# Designing a nanobody against a DUF296 domain-containing protein

Target, an archaeal DUF296 domain-containing protein: MRVEKCKSKFNVFFIRLDPGEEVITTLEKIAVENDIRFGFIFGIGAVKNVEIGYYTGKRYVRNRLYEFFEVTSLIGNISMLKDKPFVHCHITLGKESGEIIGGHLFKAEISYTMEIMIIATEQPILERKYDEKTKLNILS

Starting nanobody, numbered sequentially along its chain: QVQLVESGGGLVQAGGSLRLSCAASGSDISTYVIGWYRQAPGKQRELVAAIYRAGILKYADSVKGRFTLSRDNAKNTVYLQMNSLKPEDTAVYYCNVEDYPAYWGQGTQVTVSS

A model of the two together, with the target as the first chain:
Amino acid sequence: MRVEKCKSKFNVFFIRLDPGEEVITTLEKIAVENDIRFGFIFGIGAVKNVEIGYYTGKRYVRNRLYEFFEVTSLIGNISMLKDKPFVHCHITLGKESGEIIGGHLFKAEISYTMEIMIIATEQPILERKYDEKTKLNILS
Amino acid sequence: QVQLVESGGGLVQAGGSLRLSCAASGSDISTYVIGWYRQAPGKQRELVAAIYRAGILKYADSVKGRFTLSRDNAKNTVYLQMNSLKPEDTAVYYCNVEDYPAYWGQGTQVTVSS
Repeated sequence: MRVEKCKSKFNVFFIRLDPGEEVITTLEKIAVENDIRFGFIFGIGAVKNVEIGYYTGKRYVRNRLYEFFEVTSLIGNISMLKDKPFVHCHITLGKESGEIIGGHLFKAEISYTMEIMIIATEQPILERKYDEKTKLNILS
Repeated sequence: QVQLVESGGGLVQAGGSLRLSCAASGSDISTYVIGWYRQAPGKQRELVAAIYRAGILKYADSVKGRFTLSRDNAKNTVYLQMNSLKPEDTAVYYCNVEDYPAYWGQGTQVTVSS
């Protein structure tokens, strides 16, 4: 287990994404342009053309989904991976039926709108390092 | 599952140019953050350049202005154009996916003679 206390003020970003924008690439652009090295991401909205993943312990099983979805939660963080900001998100998606699916988010296109908040701080800076047991780059 | 293959290394005179390729198969390269790294004998592996999923580029200070990273989504390939090469650029060059388990392949050797 790893525990880090935040010792600095927070900057809060409110973001509205519009149709034609993509969730991950937009968050990545914001992180780089604003030098966000550590942050928490959450949001709600509507998306289509989604790719989500499930980690098996060795690889991701990726699912491409072409439906329209309600985003009932977007949750993630920004951390440093080898001197670069890295956006890591999981998403839950409501189908027209009301069924929920979700996973690791690879991409999602905005269908109608999406509202995202990033809570960012200058300290601590959490870095991801490769872990042999999980075979993932985990927060160190 | 994405697999990356490096190519384009070789022997070149100082001041010359090389173009390295990192070809992806199995997945869309644009959904990954791709980094080029190099390792000289007896030195630690270092980041040279990275292309973010949005196409944003980052370069190490030692290569800014000389190296250009680009991505061709139609060919599922990332390129590192290396100009004005110096002997200190001699290393094995690797490309890698930053998003999840990184597999370091054999790389491609770049040797710059004075």

Every structure and binding outcome described here is computed rather than measured.

## 1. S27Y

Does S27Y in CDR1 improve binding to the target?

Result: No, predicted binding is far worse, and the starting design remains the incumbent. S27 only grazes target R62, and with tyrosine the nanobody cannot be placed reliably. So slight a contact explains little, though the ring may be too bulky.

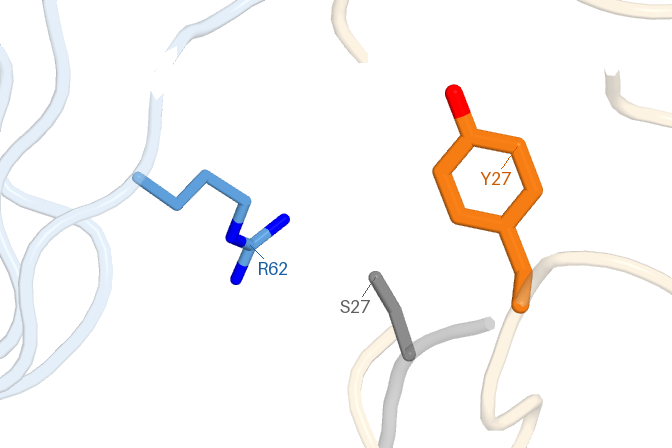
S27Y near target R62, with the old side chain gray, the new one orange and the target blue. Only one of the repeated predictions is pictured each time, with dashes for its possible hydrogen bonds; some don't hold up in repeat predictions, and the text doesn't count them.

## 2. Y52V

Is Y52V in CDR2 enhancing, neutral or detrimental for affinity?

Result: Strongly detrimental in the prediction, so it is dropped. Y52 rests against target E28, V32, K84 and P85, spanning a helix and a strand. The mutant has no dependable binding mode, probably because valine is too short to bridge them.

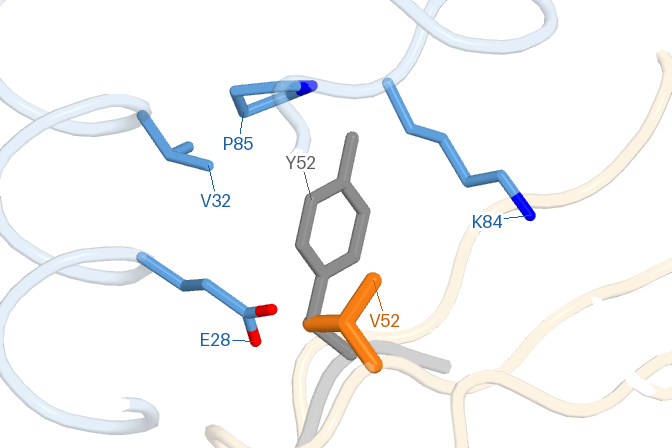
Y52V beside target E28, V32, K84 and P85.

## 3. Y32W

Does Y32W in CDR1 damage binding?

Result: It does; modelled binding suffers badly, and Y32 stays. Its hydrogen bond to target R62 gives way to an uncertain docking. Tryptophan is larger and has no hydroxyl, and either difference could be responsible.

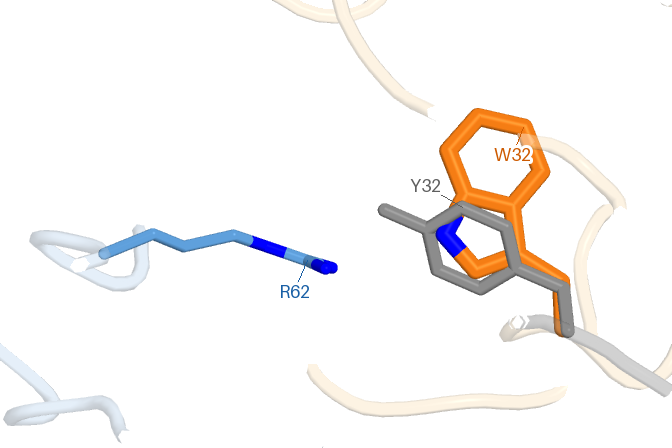
Y32W with target R62.

## 4. Y52R

Does Y52R in CDR2 improve binding?

Result: No, it is predicted to make binding much worse, and the incumbent stands. No convincing arrangement replaces the tyrosine's packing with target E28, V32, K84 and P85. Arginine has reach, but its flexible, positive side chain may sit poorly beside target K84.

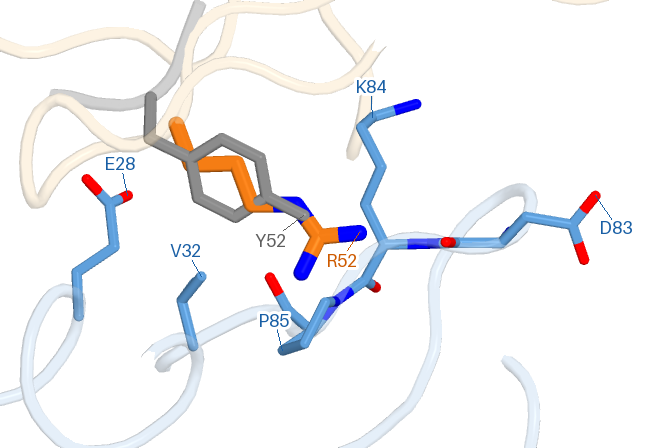
Y52R laid onto the earlier design's pose, with target E28, V32, D83, K84 and P85.

## 5. V33N

How would you classify V33N in CDR1: enhancing, neutral or detrimental?

Result: Detrimental to predicted affinity, so V33 is retained. Valine lightly brushes target E28 and K84, while the mutant's placement is unresolved. A polar amide may be a poor substitute for this small nonpolar group, though the sparse contacts leave the cause open.

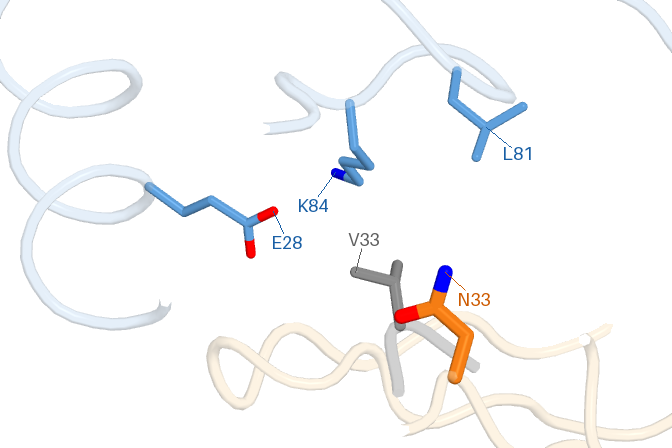
V33N with target E28, L81 and K84.

## 6. I56V

Does I56V in CDR2 harm binding?

Result: It does; computed binding falls sharply, and the swap is discarded. I56 lies against K29 and V32 on the target's helix, and valine leaves the complex poorly defined. Isoleucine's extra carbon may be needed to reach that surface.

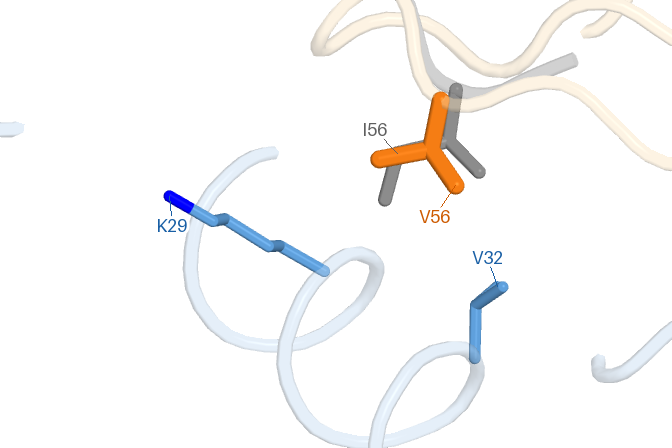
I56V beside target K29 and V32.

## 7. K58R

Does K58R in the nanobody's CDR2 improve binding?

Result: No, it is predicted to be roughly neutral and is not kept. Lysine hydrogen-bonds to the backbone of target D83, whereas arginine leans on target K84, bringing like charges together. Binder A50 and E98 lose their contacts with K84, including E98's salt bridge. The new packing may offset those costs.

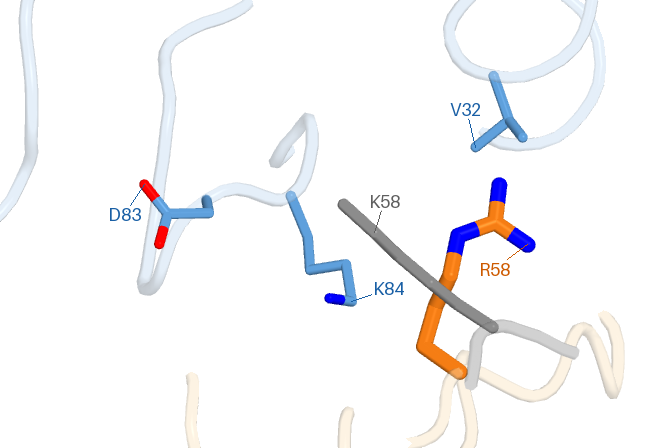
K58R with target V32, D83 and K84.

## 8. R53L

Is the effect of R53L in CDR2 enhancing, neutral or detrimental?

Result: Severely detrimental to modelled affinity, leaving the incumbent in place. R53 contacts target I24, holds target E28 through a salt bridge and a backbone hydrogen bond, and hydrogen-bonds to the backbone of target V87. Leucine yields no trustworthy complex, plausibly because its side chain offers neither charge nor hydrogen bonds.

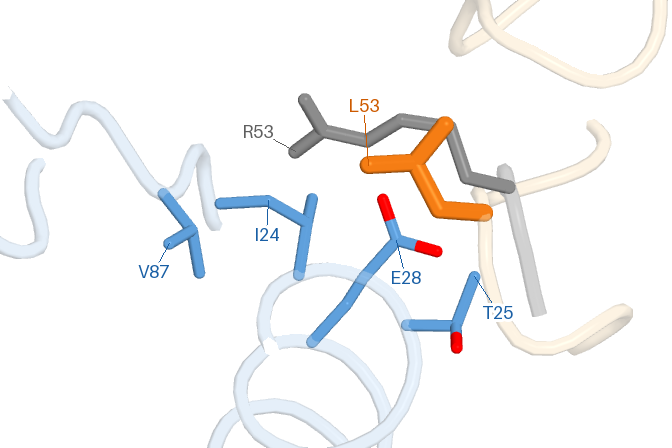
R53L laid onto the earlier design's pose, with target I24, T25, E28 and V87.

## 9. R53T

Does R53T, at the same CDR2 position, damage binding?

Result: It does; expected binding is far weaker, so R53 stays. The mutant's position on the target is uncertain. Threonine is polar but short and uncharged, so it presumably cannot reproduce arginine's links to target E28 and V87.

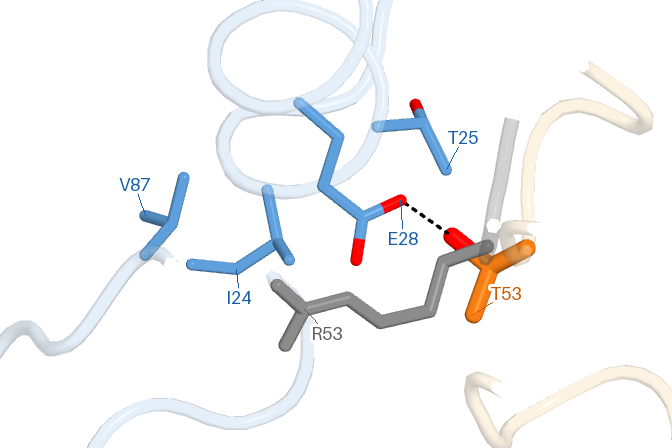
R53T with target I24, T25, E28 and V87.

## 10. Y32L

Does Y32L in CDR1 strengthen binding?

Result: No, predicted binding worsens, and the swap is set aside. Leucine's side chain cannot hydrogen-bond to target R62, and no reliable docking emerges. Together with Y32W, this suggests that tyrosine's hydroxyl or particular shape matters.

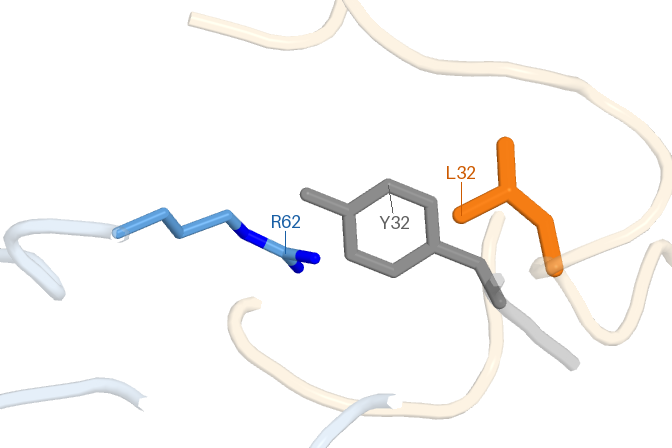
Y32L with target R62.

## 11. Y52D

Would you call Y52D in CDR2 enhancing, neutral or detrimental?

Result: Highly detrimental to computed affinity, so Y52 remains. The ring that meets target E28, V32, K84 and P85 is gone, and the binding mode is unclear. Nonpolar, positive and negative replacements all fare badly, which points to the tyrosine itself more than to charge.

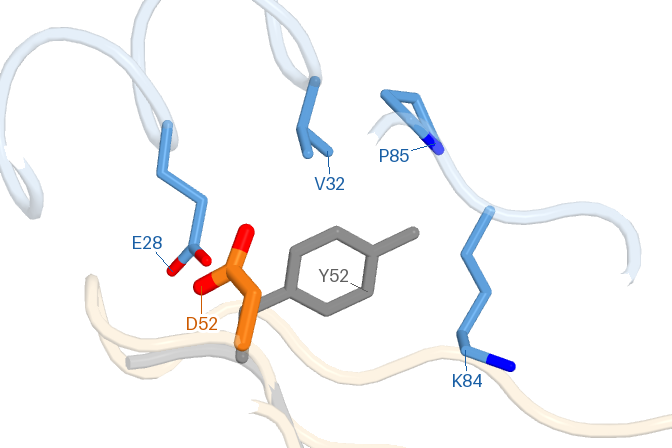
Y52D laid onto the earlier design's pose, with target E28, V32, K84 and P85.

## 12. I34V

Does I34V in CDR1 damage binding?

Result: It doesn't; predicted binding improves greatly, and this mutant becomes the incumbent. Neither residue makes steady contact with the target, but the nanobody shifts. Binder Y32 gains packing against target R62, and binder V33 against target L81 and F86. Meanwhile, binder A50 loses target K84, and binder Y52 loses target V32 and P85. The benefit seems indirect, perhaps because a smaller side chain lets CDR1 settle differently.

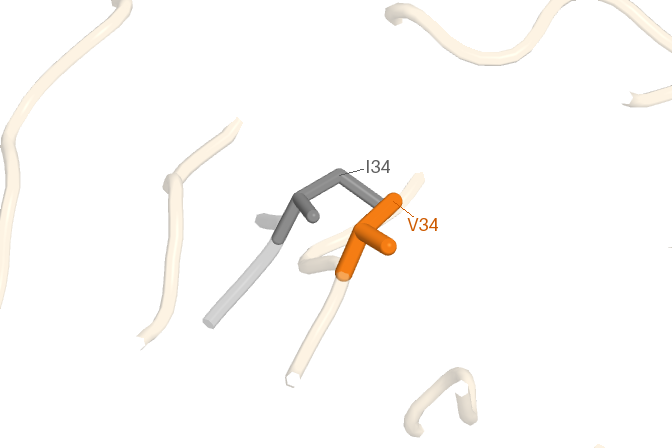
I34V, with no target residue close enough to draw.

## 13. K58L

Does K58L in the nanobody's CDR2 improve binding?

Result: Yes, modelled binding improves, and K58L joins I34V in the incumbent. Before the swap, lysine lies against target D83 and K84 and forms a salt bridge with D83. Leucine gives up the bridge but extends the packing to target K82. An uncharged side chain may suit a patch flanked by two target lysines, consistent with arginine bringing no gain earlier.

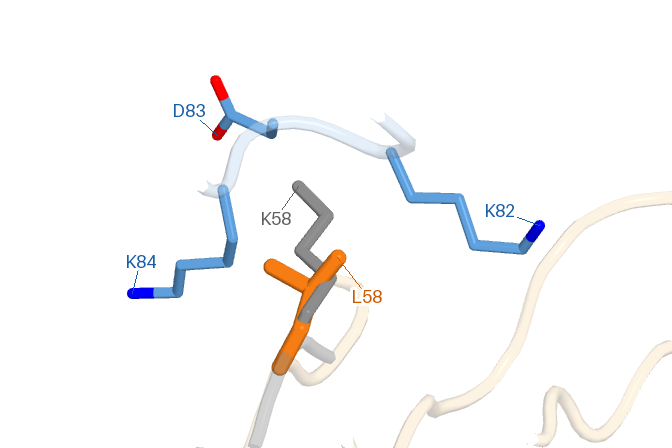
K58L beside target K82, D83 and K84.

## 14. Y100H

Is Y100H in CDR3 enhancing, neutral or detrimental?

Result: About neutral for predicted affinity, so Y100 is retained. Tyrosine just skims target K58, whereas histidine nestles against target R59 in the same loop, and binder A102 picks up target K135. These added contacts apparently contribute little.

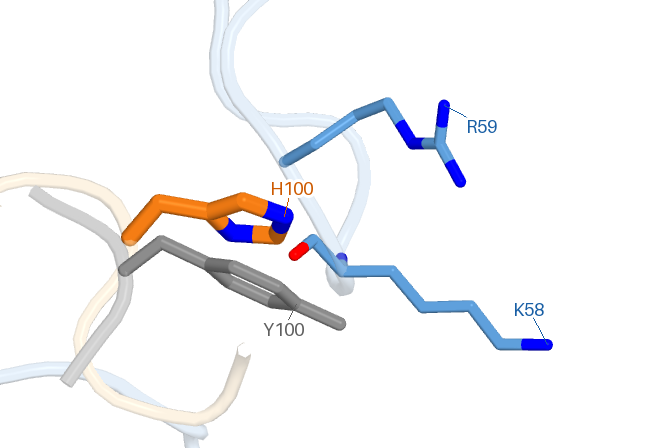
Y100H with target K58 and R59.

## 15. A54S

Does A54S in CDR2 harm binding?

Result: It does; computed binding suffers greatly, and A54 stays. Alanine fits against T25, E28 and K29 on the target's helix. Serine keeps the backbone hydrogen bond to E28 and the contacts with T25 and K29, but trades packing against E28 for another hydrogen bond. Crowding, or stripping water from the hydroxyl, may cost more than that bond returns.

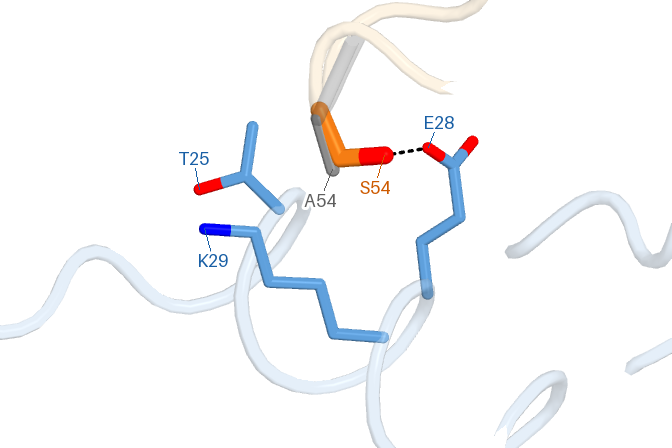
A54S beside target T25, E28 and K29.

## What this target wants from a binder

The best design overall carries I34V and K58L and is predicted to bind far better than the start, with a confidently modelled interface.

Final nanobody: QVQLVESGGGLVQAGGSLRLSCAASGSDISTYVVGWYRQAPGKQRELVAAIYRAGILLYADSVKGRFTLSRDNAKNTVYLQMNSLKPEDTAVYYCNVEDYPAYWGQGTQVTVSS

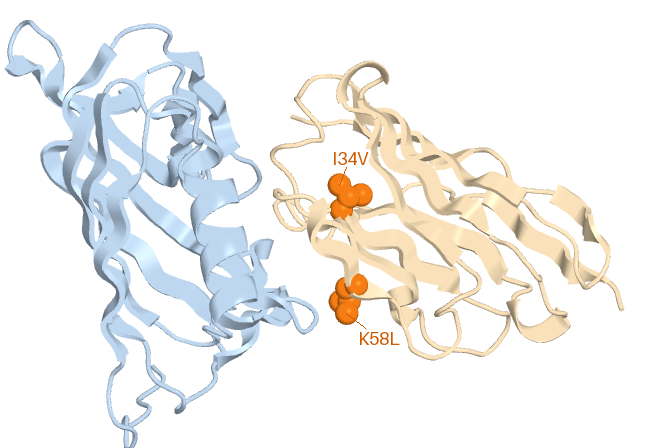
The whole final complex, with the target pale blue, the binder pale orange and side chains that differ from the start as orange spheres.

The predictions favor a CDR2 closely fitted to the target's helix and neighboring strands. That means tyrosine at binder position 52 between target E28 and K84, arginine at 53 to engage target E28 and the V87 backbone, compact alanine at 54, and isoleucine at 56 to reach target V32. At binder position 58, they prefer leucine to a positive side chain against target K82 to K84.

In CDR1, they favor Y32 hydrogen-bonding to target R62, nonpolar V33 against target L81 and F86, and valine in a supporting role at 34. CDR3 completes the modelled interface: E98 meets target L81 and F86, D99 pairs with target R62, and P101 lies against target Y130 and K135 to N137, although no swap tests these binder positions.

The predictions argue against replacing Y32, Y52 or R53, shortening I56, putting a large ring at 27, or adding polarity at 33 or 54. An extra hydrogen bond is no guarantee of better predicted binding, and a single carbon can matter greatly in either direction.